Student: The target is the glutamate transport ATP-binding protein GluA: MIKMTGVQKYFGDFHALTDIDLEIPRGQVVVVLGPSGSGKSTLCRTINRLETIEEGTIEIDGKVLPEEGKGLANLRADVGMVFQSFNLFPHLTIKDNVTLAPIKVRKMKKSEAEKLAMSLLERVGIANQADKYPAQLSGGQQQRVAIARALAMNPKIMLFDEPTSALDPEMVNEVLDVMASLAKEGMTMVCVTHEMGFARKAADRVLFMADGLIVEDTEPDSFFTNPKSDRAKDFLGKILAH

The starting minibinder is: QSFPEKLHQIFIELKHNLQFLEILFPKVAKGLDNGNGEEDKENREMYRVHLSHVIKGFRENVRDLIEDLLQ

Tutor: Every structure and outcome here is a prediction, with no binding measurements behind it.

Student: Take a binder with arginine in place of His8, asparagine in place of Gln19, arginine in place of Glu45 and tyrosine in place of His53. On the target, His8 touches Phe11 and Glu51, Gln19 touches Arg76, and His53 touches Pro90 and His91. What is the expected effect?

Tutor: Essentially none, so the start remains our working design. Hydrogen bonds from positions 8 and 53 disappear, but their packing survives, which may suffice.

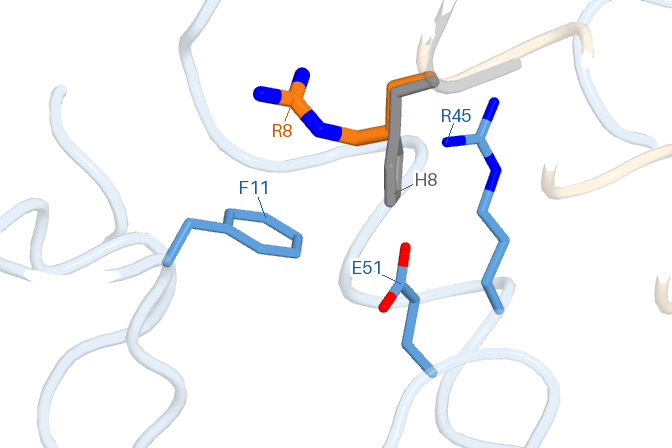
Arginine (orange) in place of His8 (gray), with target Phe11, Arg45 and Glu51 (blue). Here and below, any dashes link polar atoms that lie close in one sampled model; the text follows the consensus of the predictions, so the two can differ.

Student: Leu24 lies against target Leu100, Ala101 and Lys104. How would you characterise glutamate in place of Leu24, with phenylalanine in place of His53?

Tutor: Very unfavourable for predicted binding. No reliable pose emerges; burying a charge in that greasy patch is a plausible cause.

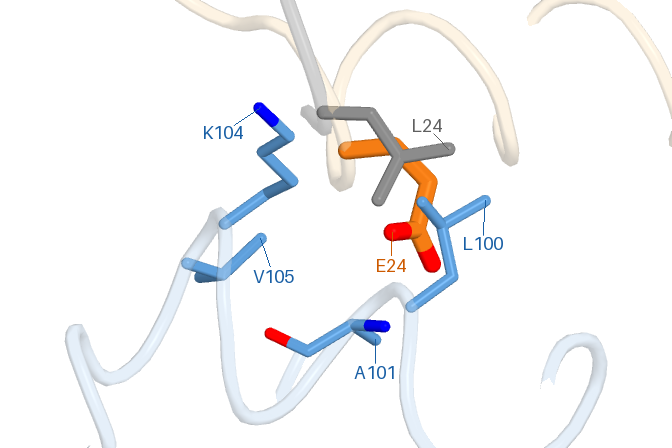
Glutamate in place of Leu24, with target Leu100, Ala101 and Lys104.

Student: Ile23 touches target Val105, while Asn61 has no steady partner. Does leucine in place of Ile23, with glutamine in place of Asn61, improve binding?

Tutor: Yes, as modelled, and this becomes the working design. Leu23 adds target Ala77, while Gln61 only grazes target Ser85. Broader packing probably helps, though neither mutation is tested alone.

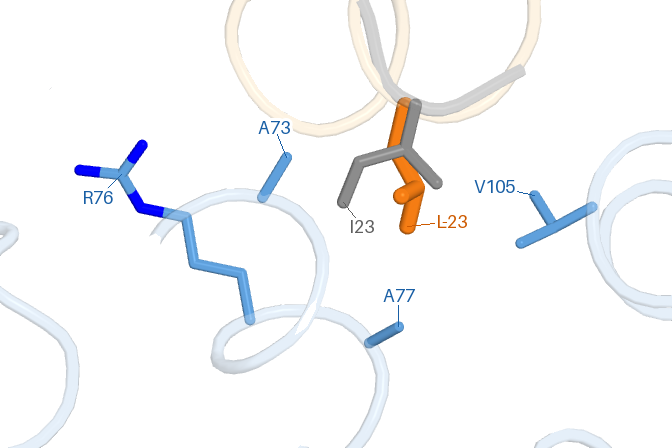
Leucine in place of Ile23, with target Ala77 and Val105.

Student: Consider tryptophan in place of both Lys15 and Gln19, glutamate in place of His50 and asparagine in place of Gln61. Lys15, Gln19 and His50 hydrogen-bond to the target's Leu50 backbone, Arg76 and His91 respectively. Does the interaction weaken?

Tutor: Yes, it is predicted to. All three bonds vanish, and Glu50 keeps only target Phe89, losses the tryptophans' packing apparently cannot repay.

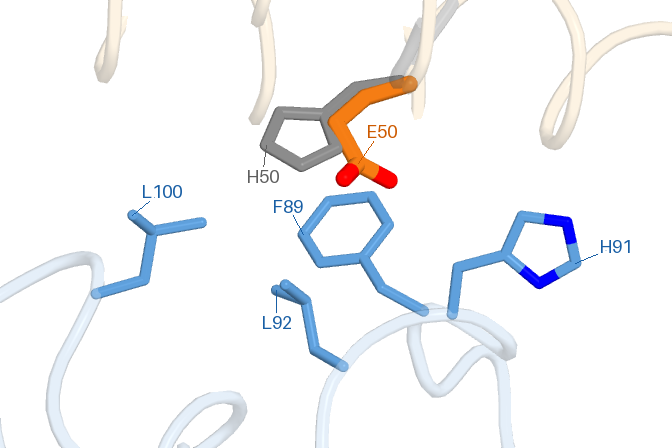
Glutamate in place of His50, with target Phe89, His91 and Leu92.

Student: Glu13 contacts target Phe83 and Ser85; Phe20 contacts target Phe89, Ala101 and Arg149. Does the binder stick better with tryptophan in place of Glu13, methionine in place of Gln19 and Phe20, and aspartate in place of Gln61?

Tutor: No, predicted binding worsens. Trp13 bonds to target Asn87 but leaves Phe83, and Met20 retains only Phe89, suggesting that lost packing matters.

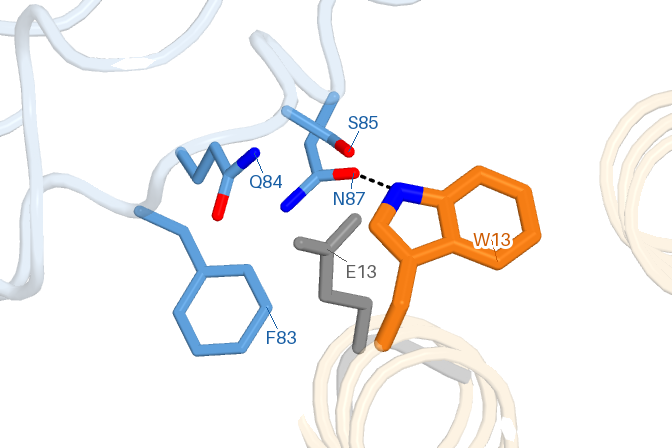
Tryptophan in place of Glu13, with target Phe83, Ser85 and Asn87.

Student: His16 rests on target Leu50, Met81 and Phe83, and Leu21 on target Phe89. Is binding stronger or weaker with asparagine in place of Glu13, valine in place of His16, tryptophan in place of Leu21 and serine in place of His53?

Tutor: Much weaker, computationally. These positions lose target Phe83, Met81, Phe89 and His91 respectively, so the damage is probably cumulative.

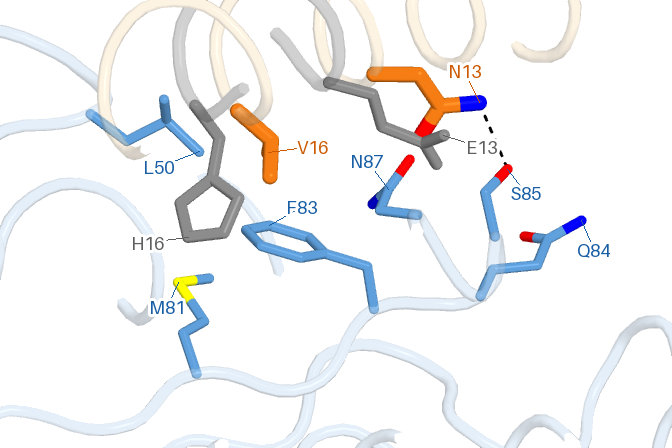
Valine in place of His16 and asparagine in place of Glu13, with target Met81, Phe83 and Ser85.

Student: Gln9 hydrogen-bonds to target Arg45, and Asn17 currently lacks a steady contact. What should I expect from tyrosine in place of Gln9 and valine in place of Asn17?

Tutor: Expect diminished binding. Tyr9 touches target Arg45, Phe83, Gln84 and Asp161, and Val17 meets target Asn87, so the contacts don't explain the decline.

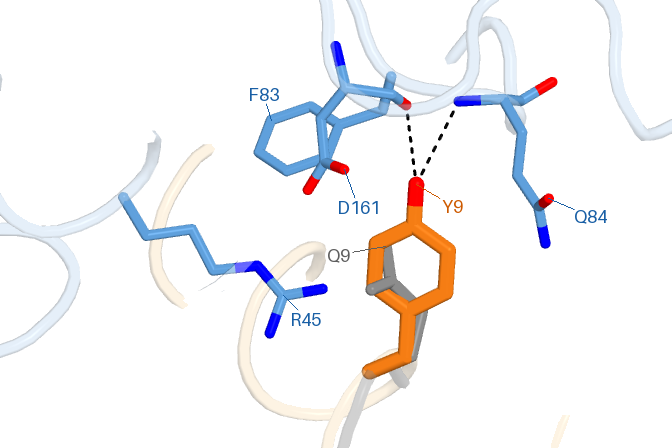
Tyrosine in place of Gln9, with target Arg45, Gln84 and Asp161.

Student: Glu5 brushes target Ser36 and Gly37. Characterise histidine in place of Glu5, arginine in place of Gln19, glutamate in place of Phe20 and serine in place of His53.

Tutor: Unfavourable: modelled binding suffers. Arg19 and Glu20 form salt bridges with target Glu68 and Arg149 respectively, but losing the aromatic packing and putting positive charge near target Arg76 likely cost more.

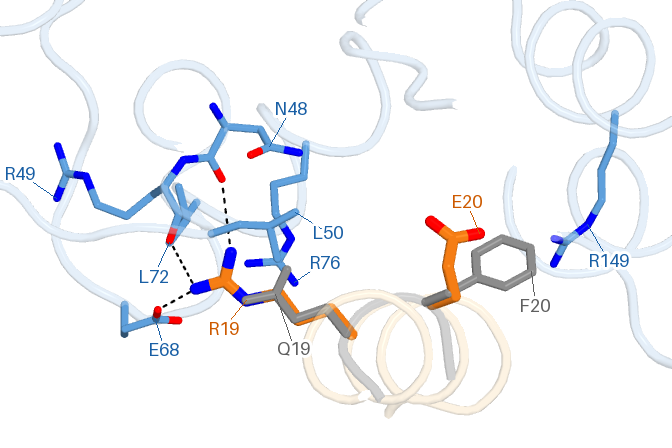
Arginine in place of Gln19 and glutamate in place of Phe20, with target Glu68, Arg76 and Arg149.

Student: Phe25 and Asn43 both contact target Lys104. Does binding improve with leucine in place of Glu5, tyrosine in place of His8 and Asn43, and aspartate in place of Phe25?

Tutor: No, it is predicted to get far worse. Tyr8 keeps histidine's partners, but positions 5, 25 and 43 disengage. A looser hold around Lys104 may contribute.

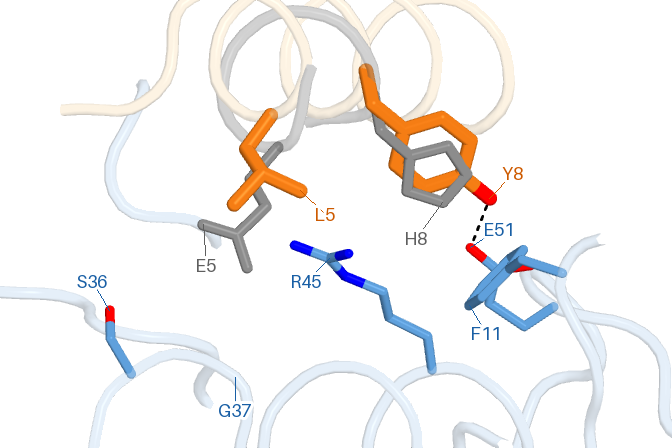
Tyrosine in place of His8 and leucine in place of Glu5, with target Phe11, Ser36 and Glu51.

Student: Val54 just reaches target Phe89. Does the interaction weaken with glutamine in place of Glu5, tyrosine in place of Glu13 and Val54, and tryptophan in place of Phe20?

Tutor: Yes, in the prediction. Tyr54 settles against Phe89, but Trp20 keeps only target Ala101; perhaps the larger ring fits poorly.

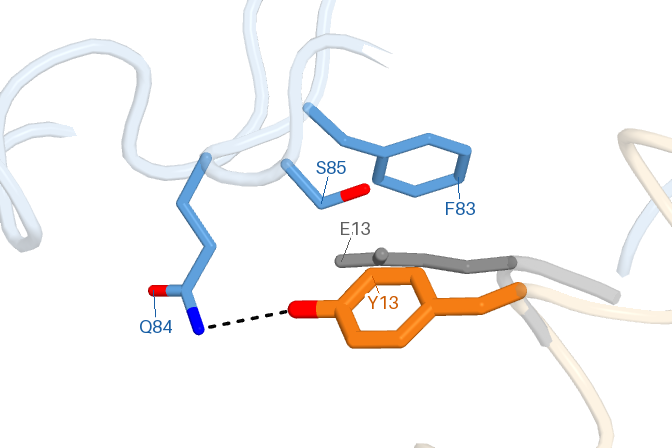
Tyrosine in place of Glu13, with target Phe83, Gln84 and Ser85.

Student: Gln1 skims target Ser36. Does a mutant stick better with asparagine in place of Gln1 and Gln19, arginine in place of Leu21 and methionine in place of Leu23?

Tutor: No, computed binding worsens. Asn1 gains a hydrogen bond to Ser36, Asn19 loses the one to target Arg76, and packing persists, leaving no clear explanation.

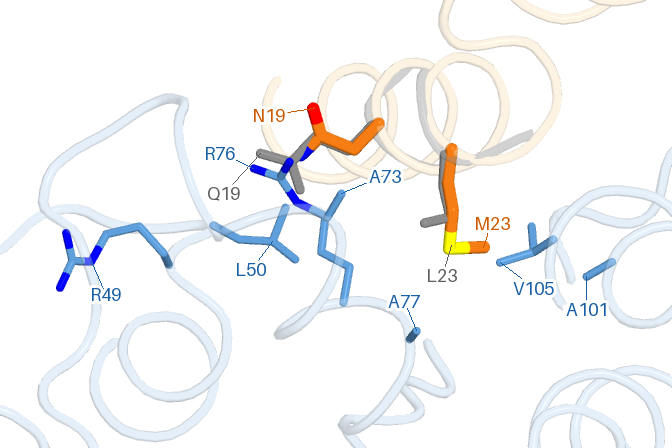
Methionine in place of Leu23 and asparagine in place of Gln19, with target Arg76, Ala77 and Val105.

Student: His8 leans on target Phe11, and Gln19 bonds to target Arg76. Is asparagine in place of His8, with glutamate in place of Gln19, stronger or weaker?

Tutor: Weaker, by prediction. Glu19 gains a salt bridge to Arg76, but Asn8 loses Phe11, suggesting that a small side chain serves position 8 poorly.

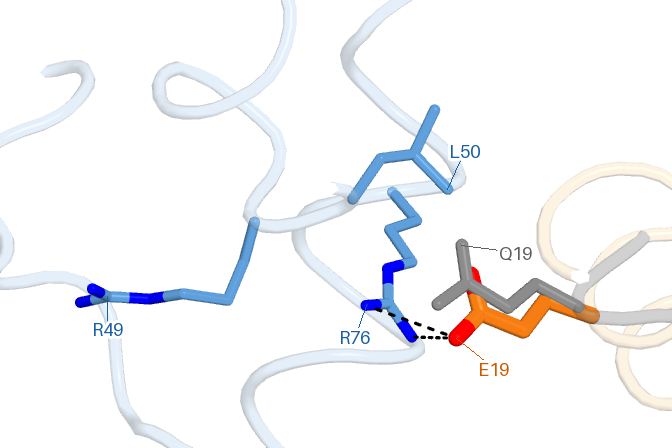
Glutamate in place of Gln19, with target Arg49, Leu50 and Arg76.

Student: Ile12 nestles among target Arg45, Leu50, Glu51 and Phe83. What is expected from phenylalanine in place of Ile12, glutamine in place of Leu24, aspartate in place of Phe25 and tyrosine in place of His53?

Tutor: Binding is expected to fall sharply. Without a dependable pose, crowding at 12 and lost hydrophobicity at 24 and 25 are only guesses.

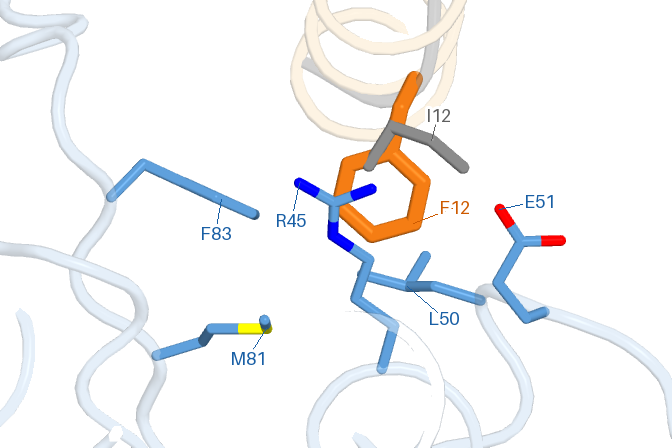
Phenylalanine in place of Ile12, with target Arg45, Leu50 and Phe83.

Student: Gln9 still contacts target Arg45, while Leu24 and Phe25 share target Lys104. Characterise arginine in place of Gln9, asparagine in place of Gln19, methionine in place of Leu24 and tyrosine in place of Phe25.

Tutor: Favourable: predicted binding improves, making this the working design. Arg9 forms a salt bridge with target Asp161 despite nearby Arg45, and Met24 adds target Phe89 and Val105 to leucine's contacts. Either could contribute.

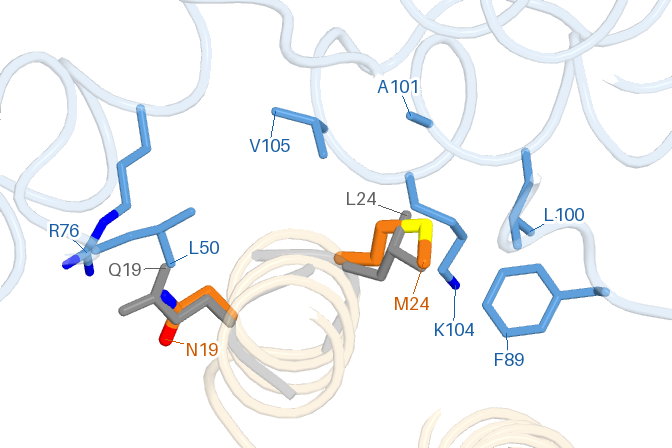
Methionine in place of Leu24 and asparagine in place of Gln19, with target Arg76, Phe89 and Val105.

Student: Met24 covers that patch, and Ile12 still touches target Arg45, Leu50 and Glu51. Does leucine in place of Ile12, with aspartate in place of Met24, improve binding?

Tutor: No, modelled binding is far worse, and the binder cannot be placed with confidence. Charge at 24 is again suspect, though position 12 may share the blame.

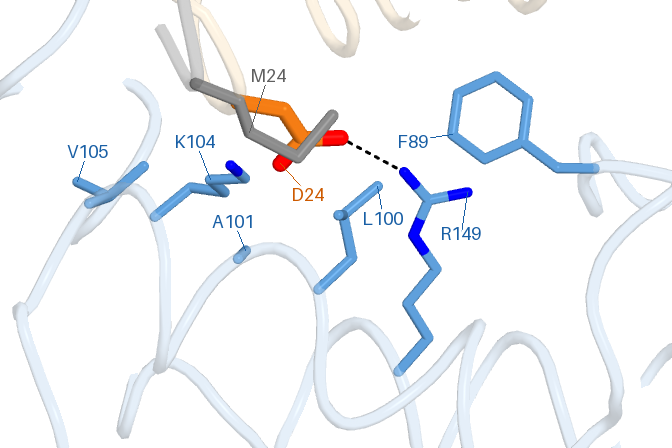
Aspartate in place of Met24, with target Phe89, Leu100 and Val105.

Student: Asn19 rests against target Arg76. Does the interaction weaken with tryptophan in place of His8, glutamate in place of Asn19, phenylalanine in place of Met24 and leucine in place of His53?

Tutor: Yes, greatly, as computed. Phe24 keeps methionine's partners and Glu19 pairs with Arg76, but binder Phe20 loses target Ala101 and binder Leu21 loses target Phe89. The rigid ring at 24 may displace its neighbours.

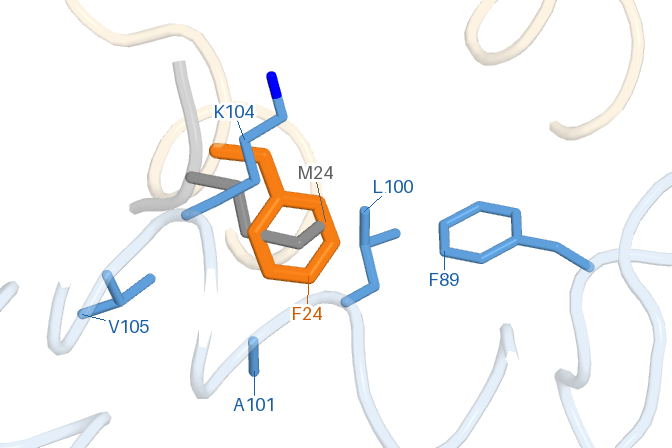
Phenylalanine in place of Met24, with target Phe89, Ala101 and Lys104.

Student: His16 now touches target Leu50 and Phe83; Val28 and Met46 lack steady partners. Does the binder stick better with tryptophan in place of His16, alanine in place of Val28, glutamate in place of Met46 and tyrosine in place of His53?

Tutor: Yes, predicted binding improves, and this becomes the working design. Trp16 and Tyr53 keep their predecessors' partners, and Glu46 forms a salt bridge with target Lys104. Larger rings and charge pairing may both help.

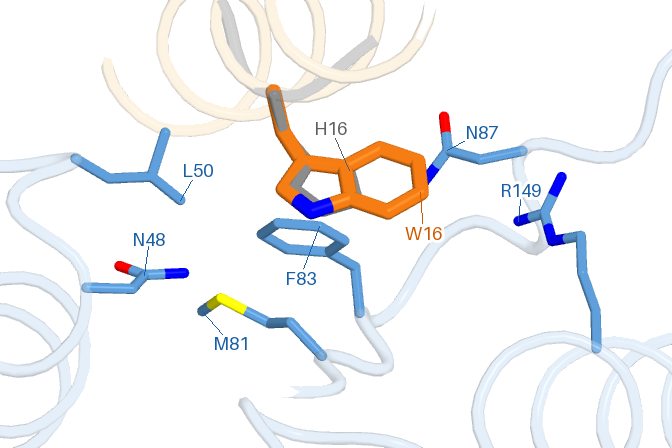
Tryptophan in place of His16, with target Leu50 and Phe83.

Student: Glu5 now hydrogen-bonds to target Ser36 and Gly37, while Arg9 and Glu46 hold their salt bridges. Is binding stronger or weaker with histidine in place of Glu5, tyrosine in place of Arg9 and Glu46, and methionine in place of Trp16?

Tutor: Far weaker, the prediction says. Tyr9 and Met16 both lie against target Phe83, but those hydrogen bonds and both bridges disappear, probably outweighing the packing.

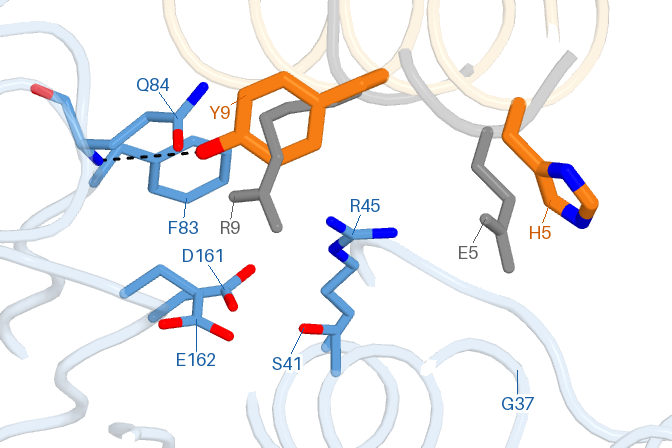
Tyrosine in place of Arg9 and histidine in place of Glu5, with target Gly37, Gln84 and Asp161.

Student: Which design comes out best?

Tutor: The working design carrying Arg9, Trp16, Asn19, Leu23, Met24, Tyr25, Ala28, Glu46, Tyr53 and Gln61. Its interface is confidently modelled, and it is predicted to bind far better than the start: QSFPEKLHRIFIELKWNLNFLELMYPKAAKGLDNGNGEEDKENREEYRVHLSYVIKGFREQVRDLIEDLLQ

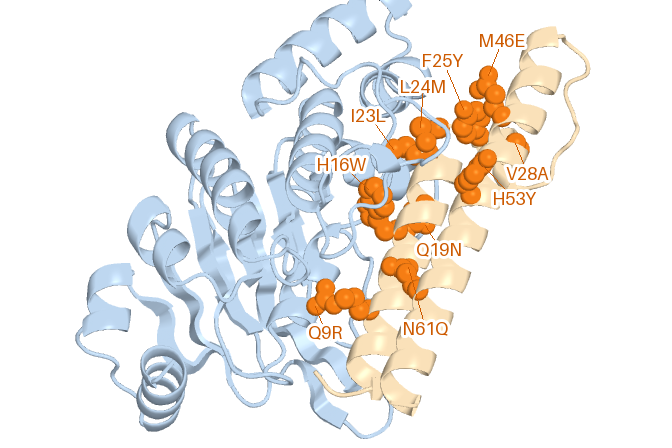
The final complex, with the target pale blue, the binder pale orange and the side chains that differ from the start as orange spheres.

Student: What does this target want from a binder?

Tutor: The predictions favour a hydrophobic face on the binder's first helix: Ile12 and Trp16 against target Leu50, then Phe20, Leu21, Leu23 and a flexible Met24 across the patch around target Phe89 and Val105. From the third helix, His50 and a ring at 53 cover the target's His91 loop.

Around that core, they favour His8 against target Phe11 and Glu51, and matched polar partners: Glu5 with target Ser36, Arg9 with target Asp161, Glu13 with target Ser85, and Glu46 with target Lys104, which a ring at binder position 25 also touches.

Mutations come in groups, so individual lessons are inferences. Still, the predictions argue against polar or charged residues at 24, aspartate at 25, replacing Ile12 or Phe20, and giving up packing to gain a salt bridge.